Q: The target is a winged helix-turn-helix from Amycolatopsis.

Target sequence: MQITITPPLAPEDRLFLEDAAEGGALAHRARIVLLAAEGMAVKDIVTTLGVSKPTVILWRKRYAAEGIAGLADRPKPGRPRRVRPVVP

Starting nanobody: QVQLQESGGGLVQAGGSLRLSCVASGRTDSRDAMVWFRQAPGKERKFVAAIIGGLTYYAESVKGRFTISRDNAKNTVHLQMNSLKPEDTAVYYCHSQDRRTHDHYWGKGTQVTVSS

The two are predicted to dock like this:
Amino acid sequence: MQITITPPLAPEDRLFLEDAAEGGALAHRARIVLLAAEGMAVKDIVTTLGVSKPTVILWRKRYAAEGIAGLADRPKPGRPRRVRPVVP
Amino acid sequence: QVQLQESGGGLVQAGGSLRLSCVASGRTDSRDAMVWFRQAPGKERKFVAAIIGGLTYYAESVKGRFTISRDNAKNTVHLQMNSLKPEDTAVYYCHSQDRRTHDHYWGKGTQVTVSS
């Protein structure tokens, strides 16, 4: 069974993500990426952070594709099925 | 290839203000992450502020005092630093990450010194 594909964590990204994870607009996204980089399974990230499984998968994929730039909000097409993330 | 060059550092008394600029040249994308870091003598480099698209984020230690902004027409990112404290003394580095290739680019840094 394949455990999750973990994106490589660049040292520069770690500096940004560890601070971002402490609070603010990117905190949940940063925490997802950091836990995934440590090898935590998606279901455990869901339980640990209290976020949905699709949210965990989304931010992992976005980080793997675009690095920290992938963690920014994007314009949404039409009406999405889920609520926009709440800024803490 | 991207080249970054910081400017605007200097010596200022506590309570004062400085405005740093980082000019990017070469192939850039306005949605790449642009980040300011700083490094005090003998300390690890630390995050200060980031702008990604229209999203801004700040380290807790500078929130409310520093403002990051971006002029896409000039490929320039600014860091307005107000209410400066001696603890803000550091070399400030501009950093960019190409969002597609994940390549990282650093400027040479600009010294900020805040005296009592």

A: Every structure and every effect on binding described here is a computed prediction, not a measurement.

Q: With each chain numbered sequentially and the starting nanobody as the reference, how well does it bind after A33S/R100T?

A: Less well, the prediction says. In the reference, CDR1's A33 rests against the target's I68 and A69, while CDR3's R100 has no consistent partner. Serine may suit that nonpolar patch poorly, but the variant cannot be placed reliably on the target, so neither edit can be singled out.

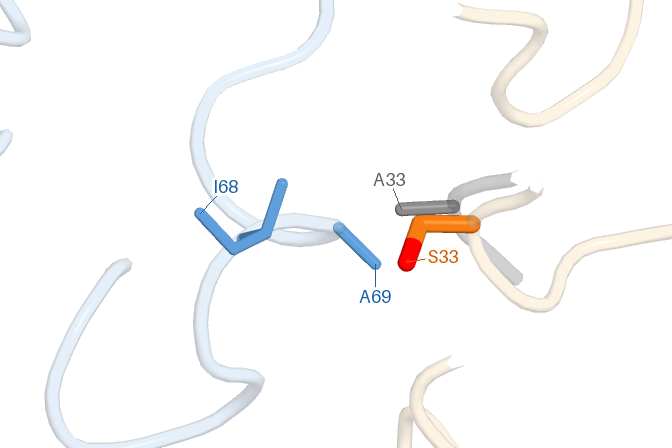
A33S is shown beside target I68 and A69, with the old side chain gray, the new one orange and target residues blue. These views use one predicted model apiece and draw its polar contacts as dashes; some don't hold up in repeat predictions, and the text doesn't count them.

Q: If we make L55Y, do we lose affinity?

A: No, predicted affinity rises. In CDR2, L55 only grazes target A72. Tyrosine lies against target D73, R74 and P75 and hydrogen-bonds to the R74 backbone. The binder's Y57 also gains packing on target A72 and hydrogen bonds to D73. A broad ring with a polar tip seems to suit this target loop. This variant becomes the reference.

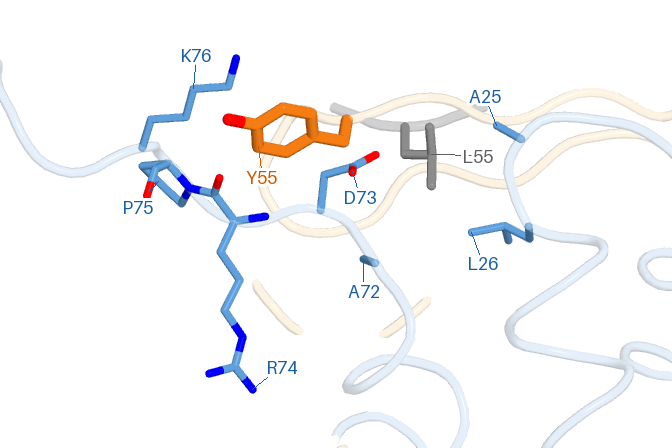
L55Y is shown with target L26 and the stretch from A72 to K76.

Q: Is A50V/Y57S an upgrade over the reference?

A: No, it's a predicted downgrade. Both edits are in CDR2. Valine meets target F16 more fully than alanine does. But Y57 packs against target A25, L26 and A72 and hydrogen-bonds to D73, and serine keeps only L26. Losing the tyrosine plausibly outweighs any gain, though the edits aren't separated.

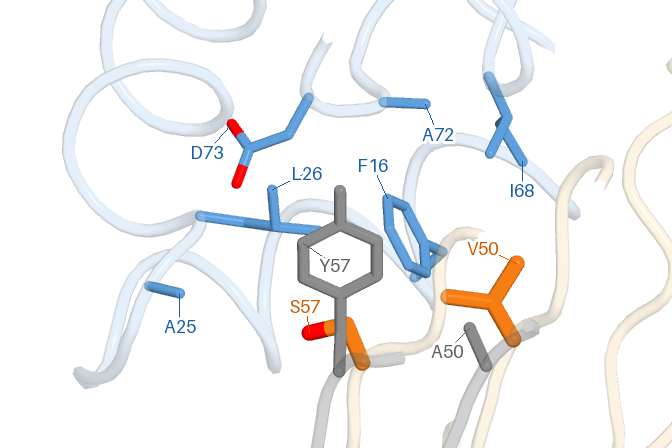
A50V/Y57S is shown with target F16, A25, L26, A72 and D73.

Q: Does A33S/Y57S hurt binding?

A: Yes, it hurts modelled binding badly. S33 keeps target I68 but loses A69. S57 gives up the tyrosine's packing and hydrogen bonds and merely brushes target F16 and D19, and the binder shifts position. Thinning two contact patches at once may explain the size of the drop.

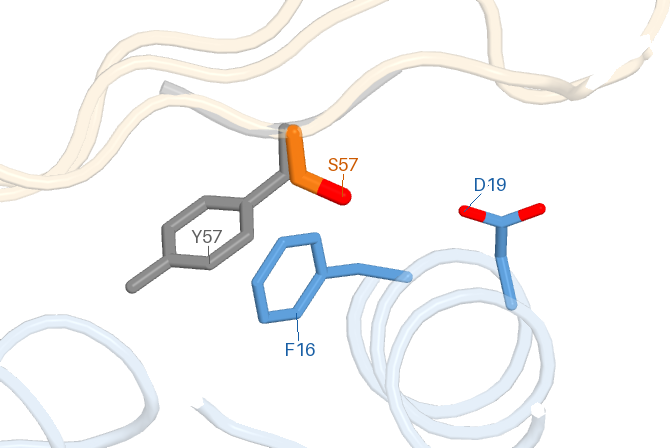
Y57S is shown near target F16 and D19, with the old binder laid onto the new pose.

Q: After I52F, how well does the nanobody bind?

A: It is expected to bind less well. CDR2's I52 sits on target A69 and A72, and phenylalanine also reaches F16, L26 and L71. However, the binder moves, and its Y55 loses hold of target R74. The larger side chain apparently wins contacts at the cost of the surrounding fit.

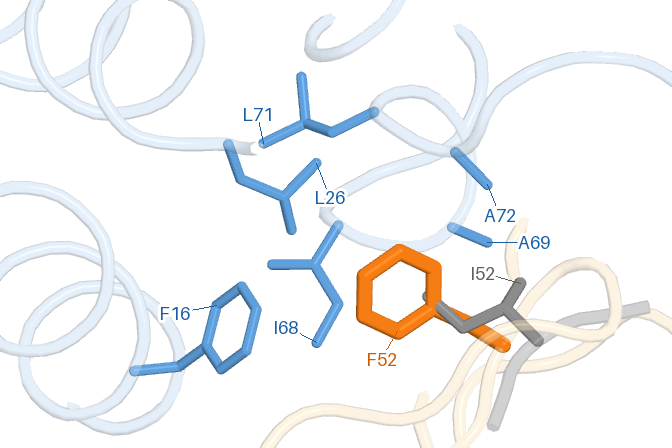
I52F is shown among target F16, L26, A69, L71 and A72.

Q: If we make Y55E/H102N, do we lose affinity?

A: Yes, computed affinity falls. Glutamate replaces the tyrosine's loop contacts with a negative charge near target D73, which probably repels it. In CDR3, asparagine trades histidine's packing on target E66 for a hydrogen bond to the G67 backbone. Either edit could contribute.

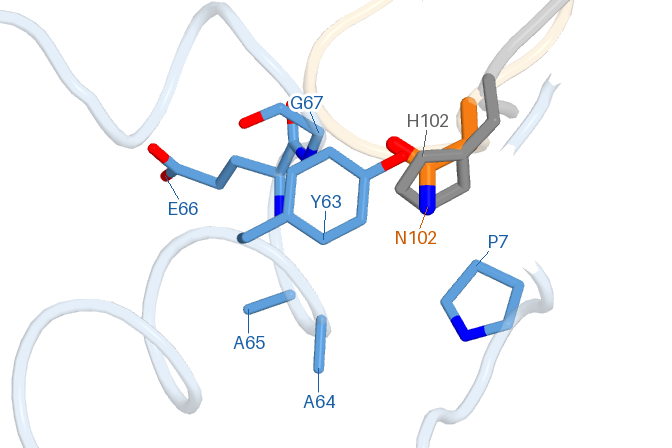
H102N is shown beside target residues Y63 to G67.

Q: Is H102R an upgrade for binding?

A: No, it's predicted to be a sideways move. Arginine keeps the contact with target E66 and adds packing on G67, a salt bridge to D13 and hydrogen bonds to Y63 and A64. Elsewhere, Y55 loses its hydrogen bond to target R74. The contacts don't explain why so much apparent gain yields nothing. The reference keeps H102.

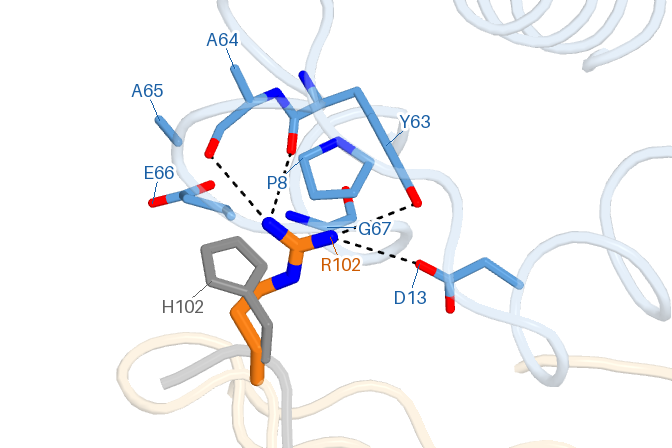
H102R is shown with target D13 and residues Y63 to G67.

Q: Does I52W hurt binding?

A: Yes, predicted binding suffers greatly. Tryptophan retains target A69 and A72, adds F16 and L26, and hydrogen-bonds to the A69 backbone. Meanwhile, the binder's Y57 loses its contacts with target A72 and D73. As with phenylalanine, extra bulk here seems to disturb a neighboring tyrosine.

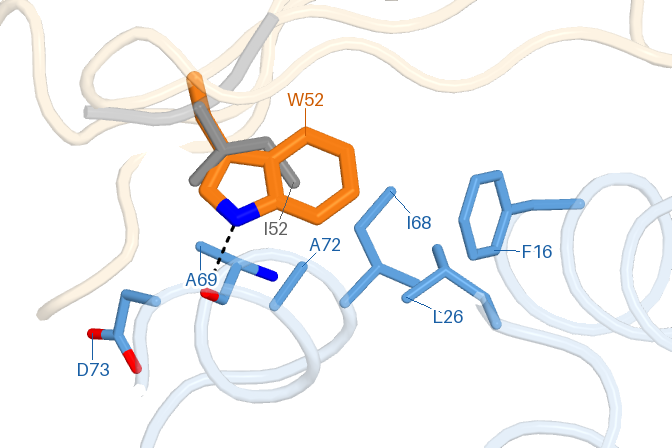
I52W is shown with target F16, L26, A69, A72 and D73.

Q: How well does the nanobody bind after R99Q?

A: Probably less well, going by the prediction. CDR3's R99 lies against target E66 and A69 and forms a salt bridge with E66. Glutamine, shorter and neutral, only skims that helix, and Y55's hydrogen bond to target R74 also goes. Arginine's reach and charge both look useful.

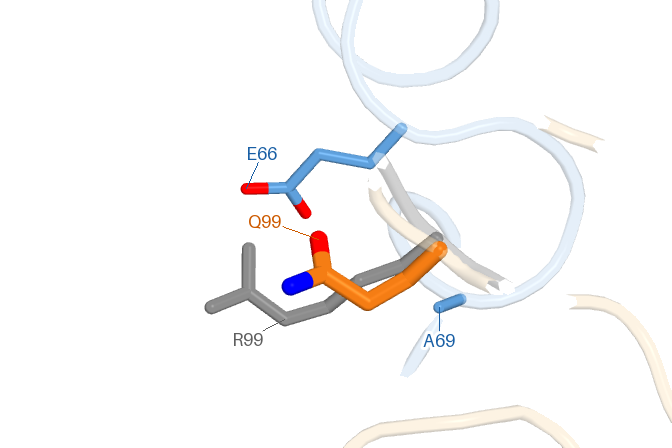
R99Q is shown beside target E66 and A69.

Q: Do we lose affinity with Y57G?

A: Yes, modelled affinity drops. Without a side chain, glycine keeps none of the tyrosine's contacts with target A25, L26, A72 and D73. The binder's Y55 also leaves target D73 and R74 while picking up L26. This suggests that Y57 both grips the target and helps position its neighbor.

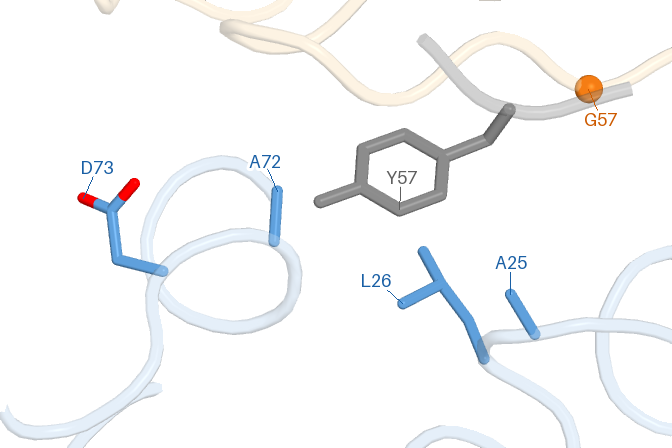
Y57G is shown with target A25, L26, A72 and D73.

Q: Is Y55D/R99V an upgrade over the reference?

A: No, it's a computed downgrade. Aspartate gives up the tyrosine's loop contacts and puts a like charge near target D73. Valine still touches target E66 and A69 but cannot form arginine's salt bridge. Both edits appear to worsen the charge match, in unknown shares.

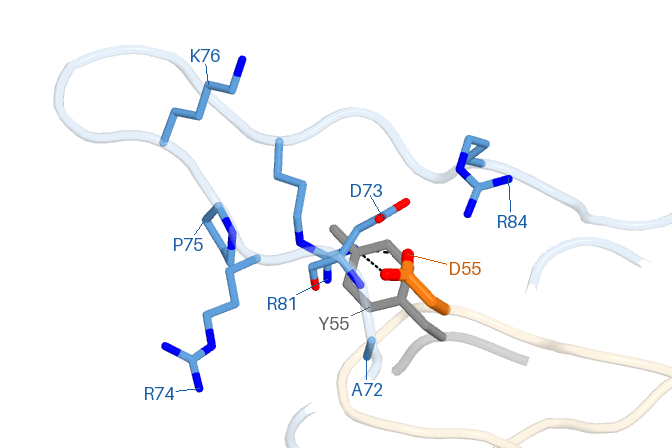
Y55D is shown with target residues A72 to K76, R81 and R84.

Q: Does A50L/H104R hurt binding?

A: No, it helps predicted binding greatly. Leucine settles against target F16, which alanine hardly reaches. In CDR3, H104 packs against target A10 and E12, whereas arginine forms salt bridges with E12 and D13. Framework residues F37 and E44 gain contacts with target E12 and L15 respectively, though F37 loses target F16 and Y55 exchanges target R74 for L26.

Fuller hydrophobic packing and a better charge match are both plausible causes, and neither edit is tried alone. This variant, which retains L55Y, becomes the reference.

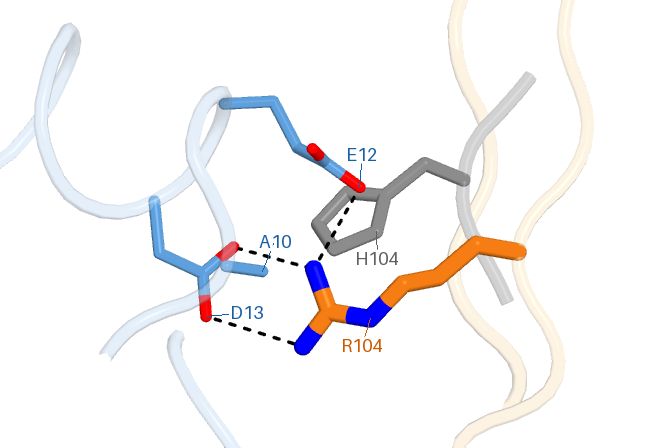
H104R is shown with target A10, E12 and D13.

Q: After Y57F/R99Y, how well does this binder bind?

A: Much less well, by prediction. In the new reference, Y57 lies on target F16, A20 and L26, and phenylalanine preserves those contacts. Tyrosine at 99 loses arginine's packing and salt bridge with target E66 and finds no lasting replacement. That points toward R99Y, in line with R99Q, although a cost from removing Y57's hydroxyl cannot be excluded.

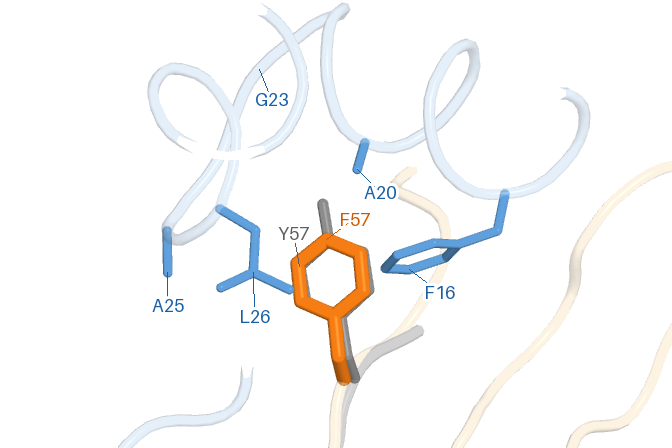
Y57F is shown with target F16, A20, G23, A25 and L26.

Q: If we make Y57V/H102N, do we lose affinity?

A: Yes, predicted affinity falls sharply. Valine keeps target F16 and L26 but misses A20. H102 in this reference hydrogen-bonds to the backbone of target A65 and leans on E66, while asparagine makes no stable contact. Both CDR2 and CDR3 therefore lose some of their hold.

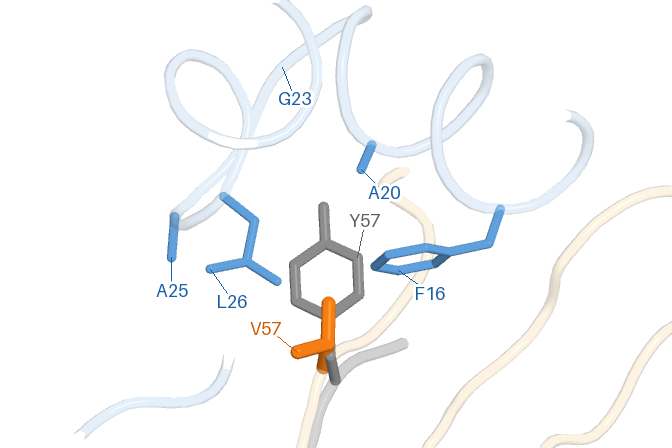
Y57V is shown with target F16, A20, G23, A25 and L26.

Q: Is H102N alone an upgrade?

A: No, it's a downgrade in modelled binding. Histidine's contacts with target A65 and E66 disappear again. The binder's I52 and R99 also lose packing on target A72 and E66 respectively. Asparagine may be too small to lie against E66 as histidine and arginine do. The drop is milder than with Y57V/H102N, suggesting that valine adds its own cost there.

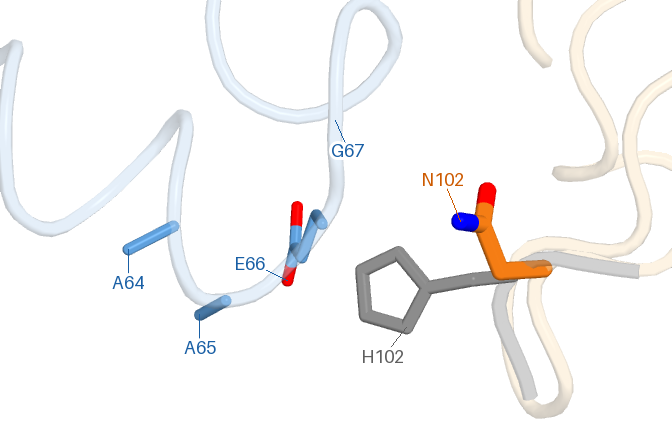
H102N is shown beside target A64, A65, E66 and G67.

Q: Does T28I hurt binding?

A: No, computed binding is essentially unchanged. Neither threonine nor isoleucine at this CDR1 position consistently touches the target, which probably explains the indifference. The reference keeps T28.

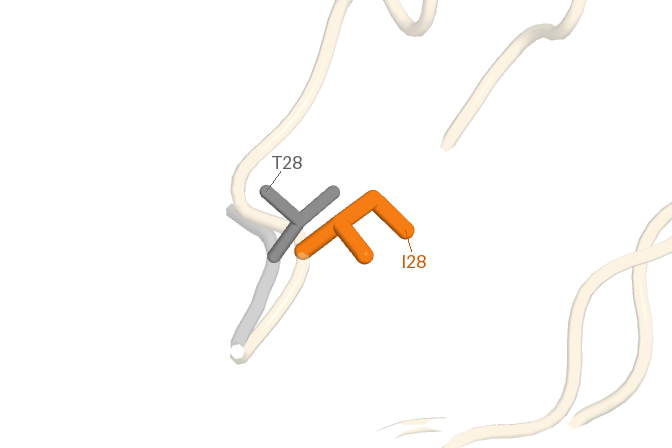
T28I is shown with no target residue close enough to draw.

Q: How well does the nanobody bind after Y55R?

A: It is predicted to bind far less well. Tyrosine covers target L26, A72 and D73, while arginine touches only D73, without a salt bridge. The binder's Y57 also leaves target F16 and A20 for A72. Opposite charge alone seems a poor substitute for the ring's packing, and the edit is dropped.

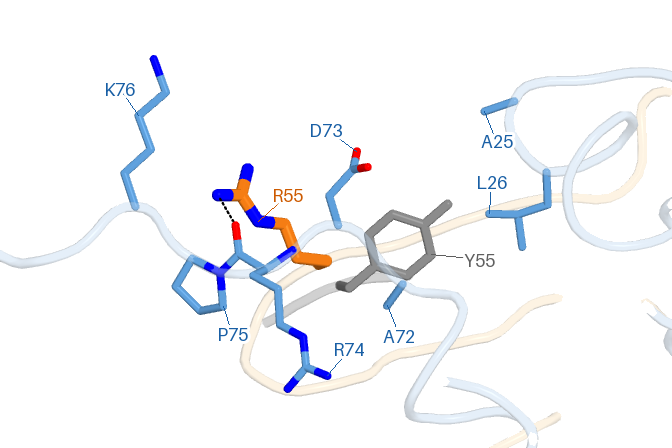
Y55R is shown with target A25, L26 and residues A72 to K76.

Q: Which design comes out best overall?

A: The one carrying A50L/L55Y/H104R. It is predicted to bind far better than the starting nanobody, and its interface is modelled with confidence.

Final sequence: QVQLQESGGGLVQAGGSLRLSCVASGRTDSRDAMVWFRQAPGKERKFVALIIGGYTYYAESVKGRFTISRDNAKNTVHLQMNSLKPEDTAVYYCHSQDRRTHDRYWGKGTQVTVSS

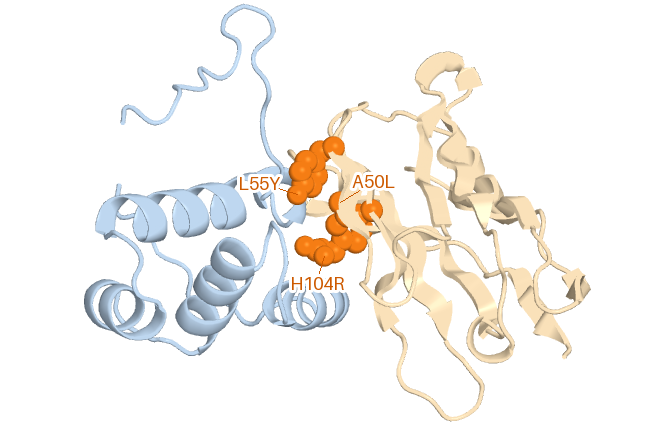
The whole final complex is shown with the target pale blue, the binder pale orange and the side chains changed by A50L/L55Y/H104R as orange spheres.

Q: What does this target want from a binder?

A: The predictions favor well-fitted hydrophobic and aromatic side chains in CDR2. Tyrosine at 55 spans target L26, A72 and D73 and outperforms both leucine and arginine. Tyrosine at 57 covers target F16, A20 and L26. Position 52 does better with isoleucine against target A69 and A72 than with a large ring. Leucine at 50 meets target F16, although its benefit is seen only together with R104.

In CDR3, they favor positive charge facing the target's acidic helix residues: R99 opposite E66, and R104 opposite E12 and D13. Position 102 accepts histidine or arginine, both able to pack on target E66 and hydrogen-bond to nearby backbone.

Around these, the binder's F37, E44, R45, F47, H95 and W106 line the target helix bearing E12, L15, F16 and D19, and its Q97 touches target D13 and I68. None of them is varied, so their preferences remain unknown.

The predictions argue against bulky aromatics at 52, small side chains at 57, arginine at 55, asparagine at 102 and giving up the salt bridge at 99. Acidic residues at 55 and serine at 33, which faces target I68, also look unfavorable, though they appear only in paired edits. Extra contacts at one position are not enough when they cost the neighbors their fit.